The starting design is a nanobody of 118 residues, modelled against a DUF6504 domain-containing protein from Nocardioides, where it lies across a patch of strands and adjoining loops. Nothing here has been assayed: the structures and all effects on binding are computed.

Target: MVRYDDPVEVRTGTGGQEGPAQFLWRGRLWKVKEVLERRSQELPRRELWRVAAGRGRLDQGGRPADVFELAHDLRVGRWQLLGAGSGVGE

Starting design: EVQLVESGGGLVQPGRSLTLSCAASGFTSGWYMDGWYRQAPGKQRELVAAIGGKMTFSADSVKGRFTISRDNAKNSIYLQMNSLRPEDTALYYCARTIFFPDTTTTVWGQGTQVTVSS

In silico complex, binder last:
């Protein structure tokens, strides 16, 4: 997992209550396929999300989903991308 | 319908700066991203920098040297290019990518040439 600390734009699911559904990172739209883990962090105060996501229709041609770690700072309403890794199976 | 027109390209010496402008006509509602792309002869078009609502991104090859910005009052997108190098020579395109629920659509400008040479 490569570590980052990049701001990202996130669109959440229906009603904004289901967690990240899409995010714009490095000029590309990523679509969340599955939420793998959700947990709360107290210092700093954030919700942490580990997700499997793809790059859109062209990536659906057999490439495994990449895994991302997203953080939602609930105090200021910002999202950060903290990690990214390949979902390549062994 | 949005149309994009680039300007500000030219011939500059290495180490100099140049500002590209992109005038957008019309308005886009919803979720979209504006970006600058470049294409050198014989190479694929590559994203140089992008701006979403508030967030910006620059490609690794130009990080720290190029900055994208947007002025919504003027409906214009800018690329500030500092410390130019010969490898930055390319045709530069402004583009708007609109994220519809079922599809993604990109509108392209015509391009403006930047040549960095001694």
């Amino acid at each position: 997992m490569v570590r980052y600390d990049d701001p990202v734009e996130v669109r959440t699911g229906t009603g904004g209550q289901e967690g990240p559904a899409q995010f714009l990172w490095r000029g590309r739209l990523w679509k969340v396929k599955e939420v793998l883990e959700r947990r709360s962090q107290e210092l700093p105060r954030r919700e942490l999300w580990r997700v499997a996501a793809g790059r859109g229709r062209l990536d659906q041609g057999g490439r495994p989903a990449d895994v991302f770690e997203l953080a939602h700072d609930l105090r200021v309403g910002r999202w950060q991308l903290l990690g990214a890794g390949s979902g390549v199976g062994e | 319908e949005v149309q994009l027109v680039e300007s500000g390209g030219g011939l500059v010496q290495p180490g100099r700066s140049l500002t590209l402008s992109c005038a957008a006509s019309g308005f886009t509602s919803g979720w979209y991203m504006d970006g600058w792309y470049r294409q050198a002869p014989g190479k694929q078009r590559e994203l140089v920098a992008a701006i979403g609502g508030k967030m910006t991104f620059s490609a690794d090859s130009v990080k720290g040297r190029f900055t994208i910005s947007r002025d919504n009052a003027k409906n214009s997108i800018y690329l500030q290019m500092n410390s130019l190098r010969p490898e930055d020579t390319a045709l530069y395109y402004c583009a708007r990518t609109i994220f519809f629920p079922d599809t993604t659509t990109t509108v392209w400008g015509q391009g403006t040439q930047v040549t960095v040479s001694s």

Numbering is sequential along each chain and follows no antibody scheme. In the binder's CDR1, Trp31 hydrogen-bonds to target Glu9 and rests against Arg11, Gln22 and Leu29, while Met33 covers target Leu24 and Gly27. In CDR2, Gly53 and Lys54 make backbone hydrogen bonds to target Glu9, Met55 lies on target Pro7 and Glu9, and Phe57 meets target Arg26. Framework Leu47 touches target Gly27, and Phe99 of CDR3 sits on target Leu24 and Leu29.

## Trial 1: Gly52 and Phe57

With Gly52 to Ala and Phe57 to Leu, the binder is predicted to bind far worse than the start. Gly52 only grazes target Glu9 and Leu24, and Phe57 lays its ring against target Arg26. The variant cannot be placed reliably, and either the added methyl or the lost ring could be responsible.

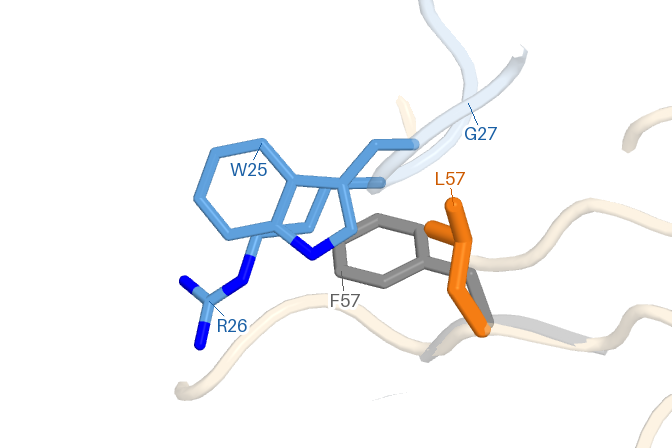
Phe57 to Leu, overlaid on the earlier pose, with the old side chain gray, the new one orange, and target Trp25, Arg26 and Gly27 blue. The close-ups each come from a single predicted structure, whose polar contacts are dashed; the text goes by what most predictions agree on, which may be fewer bonds.

## Trial 2: Gly52

Gly52 to Glu, compared with the running best, is predicted to reduce affinity greatly. No dependable pose emerges. Glycine has no side chain, so glutamate probably crowds this spot while bringing a negative charge near target Glu9.

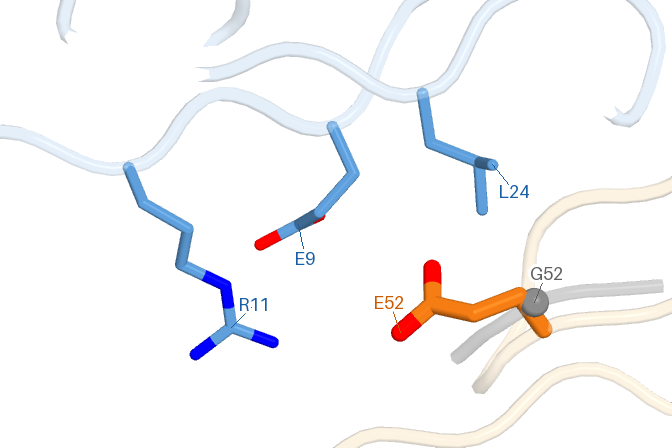
Gly52 to Glu, with target Glu9, Arg11 and Leu24.

## Trial 3: Trp31 and Met55

Trp31 to Asn with Met55 to Arg is computed to be strongly affinity-reducing. Asparagine is too small to cover the indole's footprint on target Arg11, Gln22 and Leu29, and arginine puts a charge where methionine lies on target Pro7. The variant has no settled placement, and the two effects cannot be separated.

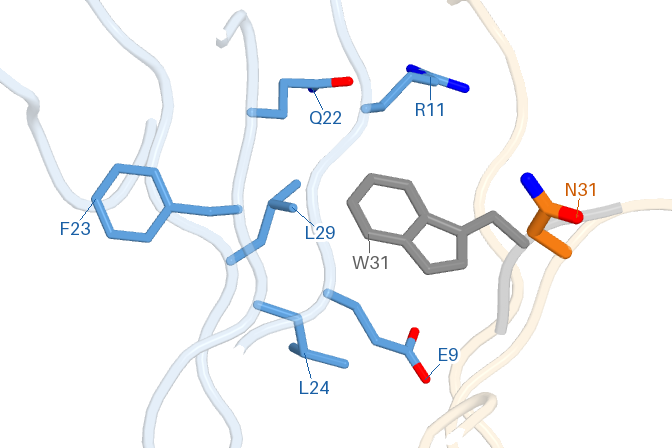
Trp31 to Asn, overlaid on the earlier pose, with target Glu9, Arg11, Gln22 and Leu29.

## Trial 4: Met55

Set against the running best, the Met55 to Val variant shows superior predicted binding. Valine keeps the contacts with target Pro7 and Glu9 and adds Val8. Its short, branched side chain favors an extended backbone, which may suit this stretch where a target loop enters a strand. The edit is carried forward.

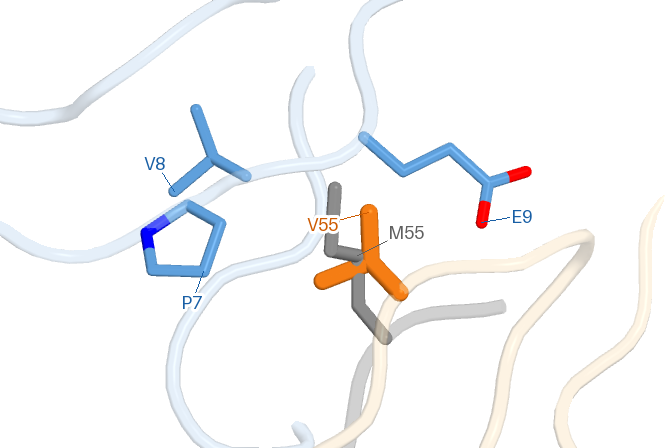
Met55 to Val, with target Pro7, Val8 and Glu9.

## Trial 5: Trp31

The binder bearing Trp31 to Tyr is expected to engage the target far less tightly than the running best does. Trp31 now hydrogen-bonds to target Glu9 and packs against Glu9, Arg11, Gln22, Phe23 and Leu29. Tyrosine is also aromatic and can donate a hydrogen bond, yet gives no reliable pose, suggesting that the indole's shape matters.

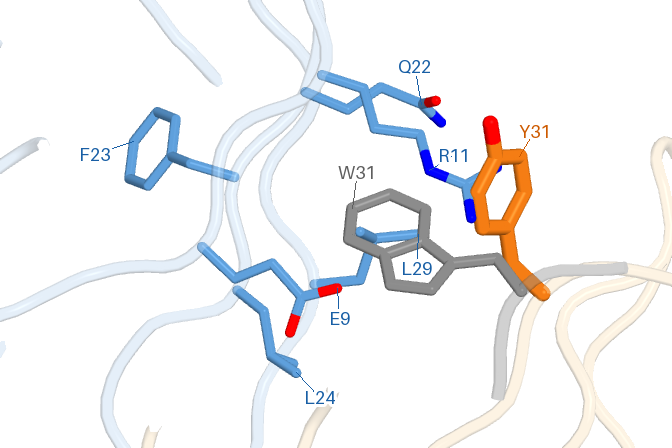
Trp31 to Tyr, overlaid on the earlier pose, with target Glu9, Arg11, Phe23 and Leu29.

## Trial 6: Trp31 again

The Trp31 to His variant probably binds much less strongly, according to the prediction. Histidine offers a ring NH, as tryptophan does, but far less surface, and its pose is uncertain. A possible donor for target Glu9 is apparently insufficient without the broad packing.

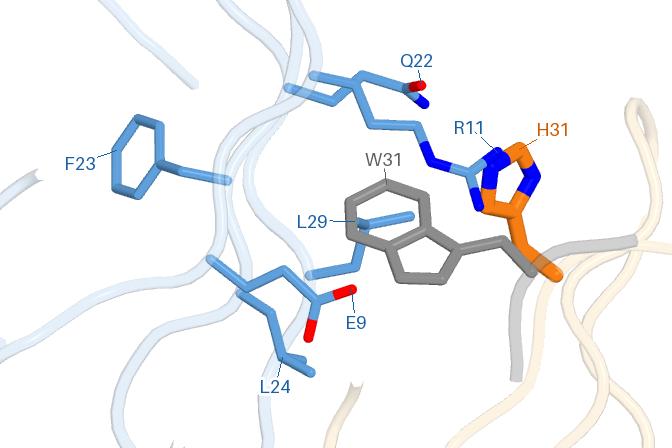
Trp31 to His, overlaid on the earlier pose, with target Glu9, Gln22, Leu24 and Leu29.

## Trial 7: Gly52 and Phe57

For Gly52 to Ala with Phe57 to Tyr, the modelled interface binds worse. Tyr57 keeps the contact with target Arg26. Ala52 presses on target Glu9, which loses its hydrogen bonds with binder Trp31 and Gly53. The methyl group plausibly disturbs that network, although the edit is not tested alone.

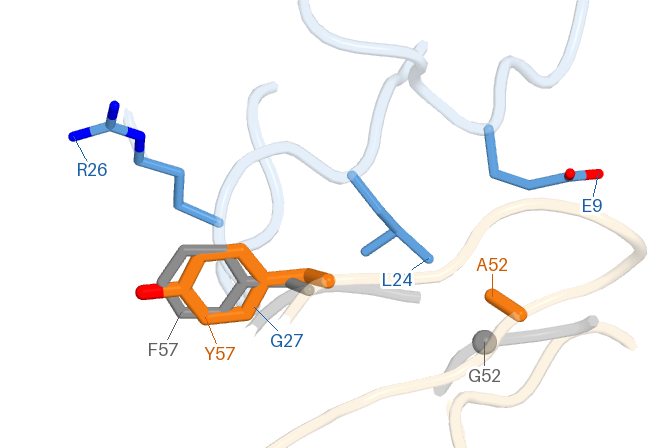
Phe57 to Tyr and Gly52 to Ala, with target Glu9, Leu24, Arg26 and Gly27.

## Trial 8: Gly52, Gly53 and Phe99

Together, Gly52 to Tyr, Gly53 to Ser and Phe99 to Val are predicted to reduce affinity sharply. Two glycines beside target Glu9 acquire side chains, and CDR3 loses the ring that covers target Leu24 and Leu29. Without a trustworthy pose, crowding and lost hydrophobic contact both remain possible causes.

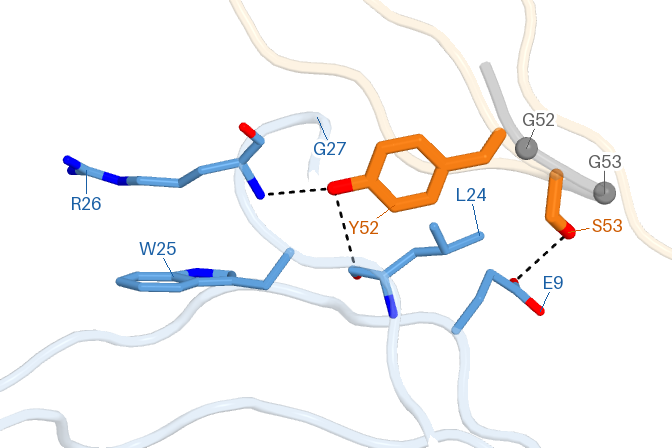
Gly52 to Tyr and Gly53 to Ser, with target Glu9, Leu24, Trp25 and Arg26.

## Trial 9: Lys54, Ser58 and Ile98

The combination of Lys54 to Glu, Ser58 to Tyr and Ile98 to Met is computed to be roughly affinity-neutral and is not kept. In the running best, Lys54 merely brushes target Glu9. Glu54 makes no lasting contact, nor do positions 58 in CDR2 and 98 in CDR3, before or after, which probably explains the tolerance.

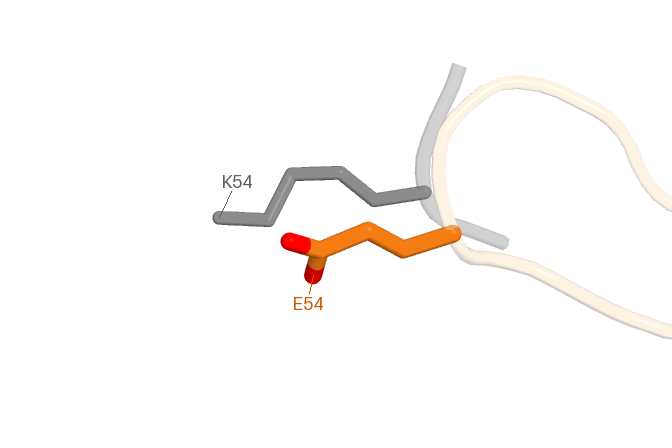
Lys54 to Glu, with no target residue near enough to draw.

## Trial 10: Gly53 and Lys54

Against the running best, Gly53 to His with Lys54 to Arg gives superior computed binding. His53 retains the backbone hydrogen bond to target Glu9, and Arg54 and Val55 each gain one. Binder Leu47 meets target Gly27, and Arg54 packs against target Arg78 despite their like charges. The added backbone bonding may outweigh that repulsion. Both edits are carried forward.

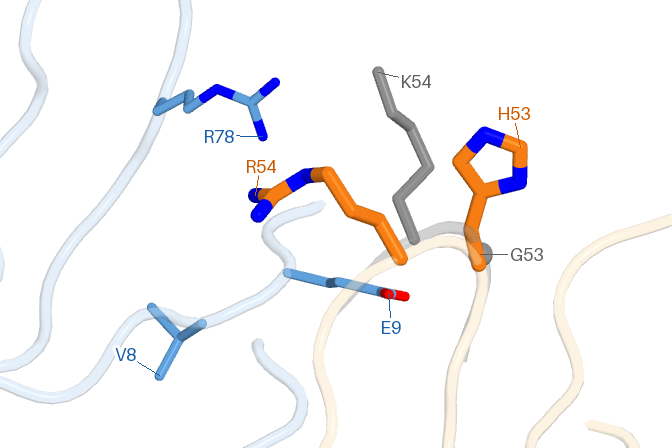
Lys54 to Arg and Gly53 to His, with target Val8, Glu9 and Arg78.

## Trial 11: Gly52, His53 and Phe57

The binder bearing Gly52 to Ala, His53 to Gly and Phe57 to Tyr is predicted to engage less tightly than the running best. Ala52 only skims the target, and Tyr57 stays on target Arg26. However, target Glu9 loses its hydrogen bonds with binder positions 31, 53 and 55, and Met33 leaves target Leu24. A new bond from Arg54 to the backbone of target Gly77 apparently cannot compensate.

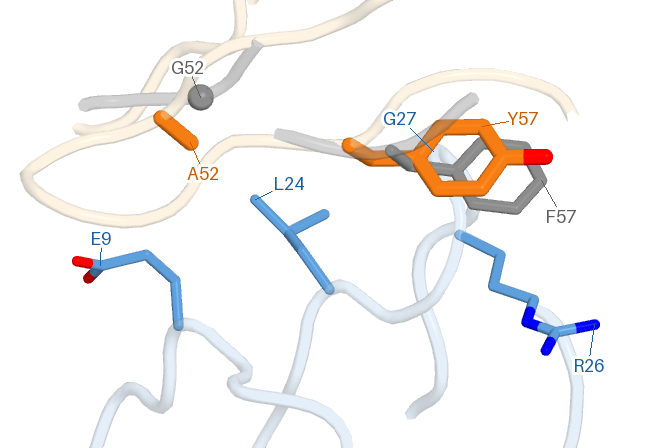
Phe57 to Tyr and Gly52 to Ala, with target Glu9, Leu24, Arg26 and Gly27.

## Trial 12: Gly52 and Arg54

The variant with Gly52 to Ala and Arg54 to Glu is expected to bind less strongly. Glu54 replaces repulsion with a salt bridge to target Arg78. Yet Ala52 and His53 now lean on target Glu9, its hydrogen bonds with binder positions 31, 53 and 54 disappear, and Met33 loses target Leu24. That network seems worth more than the charge pair.

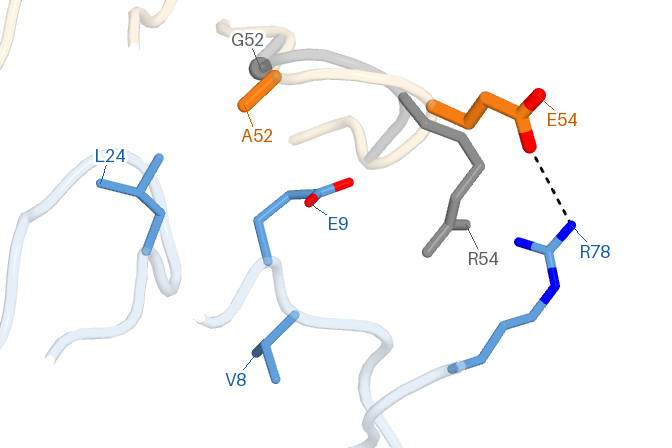
Arg54 to Glu and Gly52 to Ala, with target Val8, Glu9, Leu24 and Arg78.

## Trial 13: Met33, Gly52 and Arg54

With Met33 to Ser, Gly52 to Lys and Arg54 to Gln, predicted binding is far worse. Serine removes most of the side chain covering target Leu24 and Gly27, lysine adds bulk beside target Glu9, and glutamine replaces the residue touching target Arg78. No convincing pose results, and no single edit can be blamed.

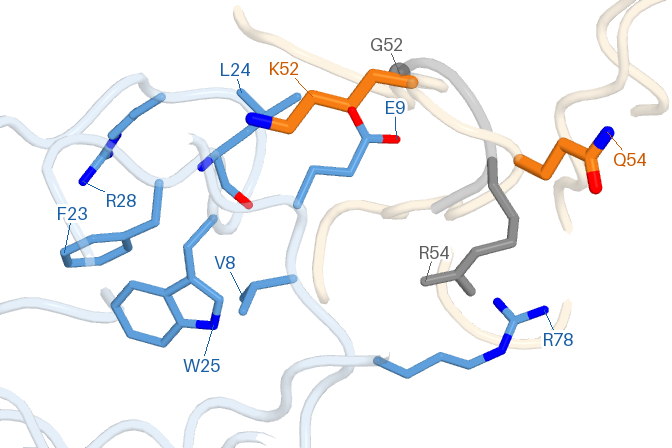
Gly52 to Lys and Arg54 to Gln, overlaid on the earlier pose, with target Glu9, Leu24 and Arg78.

## Trial 14: Val55 and Asp102

Val55 to Pro with Asp102 to Arg is predicted to reduce affinity severely. Proline lacks an amide hydrogen and may break the backbone bonding to target Glu9. In CDR3, Asp102 has a backbone hydrogen bond to target Arg57, so arginine there could be repelled. Both explanations are tentative because the variant's placement is unresolved.

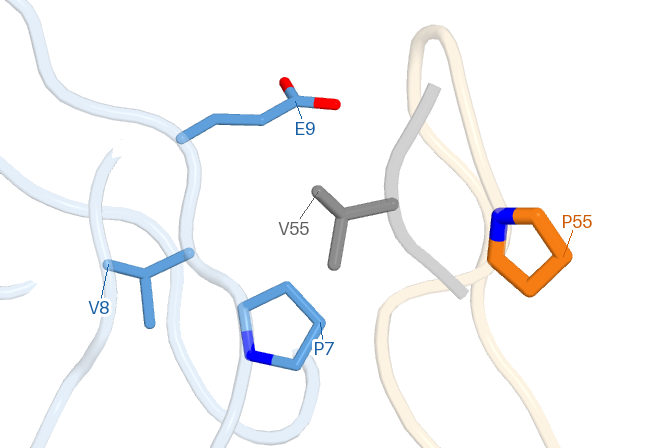
Val55 to Pro, overlaid on the earlier pose, with target Pro7, Val8 and Glu9.

## Trial 15: His53, Arg54 and Phe57

His53 to Gly, Arg54 to Glu and Phe57 to Tyr are together modelled as about affinity-neutral, so the running best stands. Gly53 keeps the backbone bond to target Glu9, and Tyr57 remains on target Arg26. Binder positions 54 and 55 lose their bonds to Glu9, and Leu47 leaves target Gly27. Relief of repulsion from target Arg78 may offset this, but the contacts do not fully explain the result.

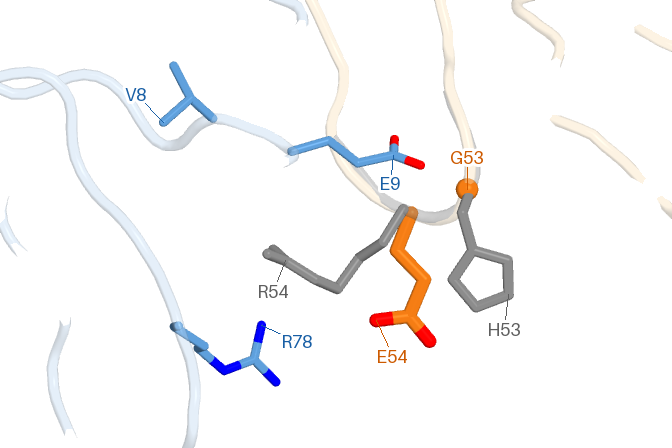
Arg54 to Glu and His53 to Gly, with target Val8, Glu9 and Arg78.

## Trial 16: His53, Arg54 and Val55

Set against the running best, the variant with His53 to Lys, Arg54 to Val and Val55 to Met has superior predicted binding. All three positions keep backbone bonds to target Glu9, and the like-charge contact with target Arg78 is gone. Val54 takes over the packing on target Pro7, Val8 and Glu9, while Met55 reaches target Leu24, Arg26 and Gly27. This different role may explain why methionine fits here although valine is preferred in trial 4.

In CDR3, Phe99 and Phe100 gain backbone hydrogen bonds to target Arg11, and Pro101 rests against it. The three edits are kept and share the credit.

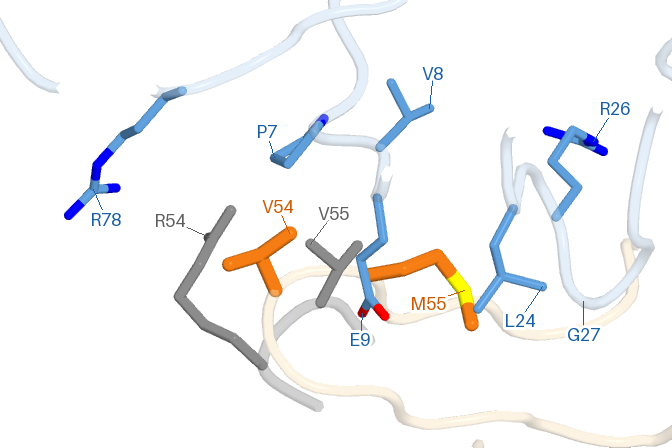
Val55 to Met and Arg54 to Val, with target Pro7, Val8, Glu9, Leu24, Arg26 and Gly27.

## What the target favors

The best design overall comes from trial 16. It differs from the start by Gly53 to Lys and Lys54 to Val, has a confidently modelled interface, and is predicted to bind far better.

Final design: EVQLVESGGGLVQPGRSLTLSCAASGFTSGWYMDGWYRQAPGKQRELVAAIGKVMTFSADSVKGRFTISRDNAKNSIYLQMNSLRPEDTALYYCARTIFFPDTTTTVWGQGTQVTVSS

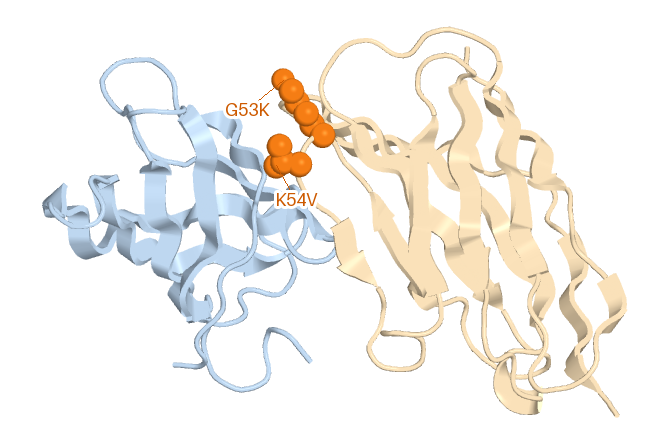
The whole final complex, with the target pale blue, the binder pale orange and side chains that differ from the start as orange spheres.

The predictions favor a binder organized around target Glu9, with hydrogen bonds from Trp31 and backbone bonds from positions 53 to 55. Position 31 appears to need the full indole, since smaller aromatics fare much worse. Position 52 is best left as glycine: every variant with a side chain there loses ground, although only glutamate is tested alone.

Binder position 53 accepts glycine, histidine or lysine. A valine against target Pro7 and Val8 is favored, supplied in the best design by position 54, with Met55 beside it. Proline at 55 and arginine at 102, tested only together, are best avoided.

Around this center, the predictions favor keeping hydrophobic Met33 and Phe99 on target Leu24, an aromatic residue at binder position 57 against target Arg26, and CDR3 backbone bonds to target Arg11 and Arg57. They do not favor gaining a salt bridge to target Arg78 at the expense of the hydrogen bonds around Glu9.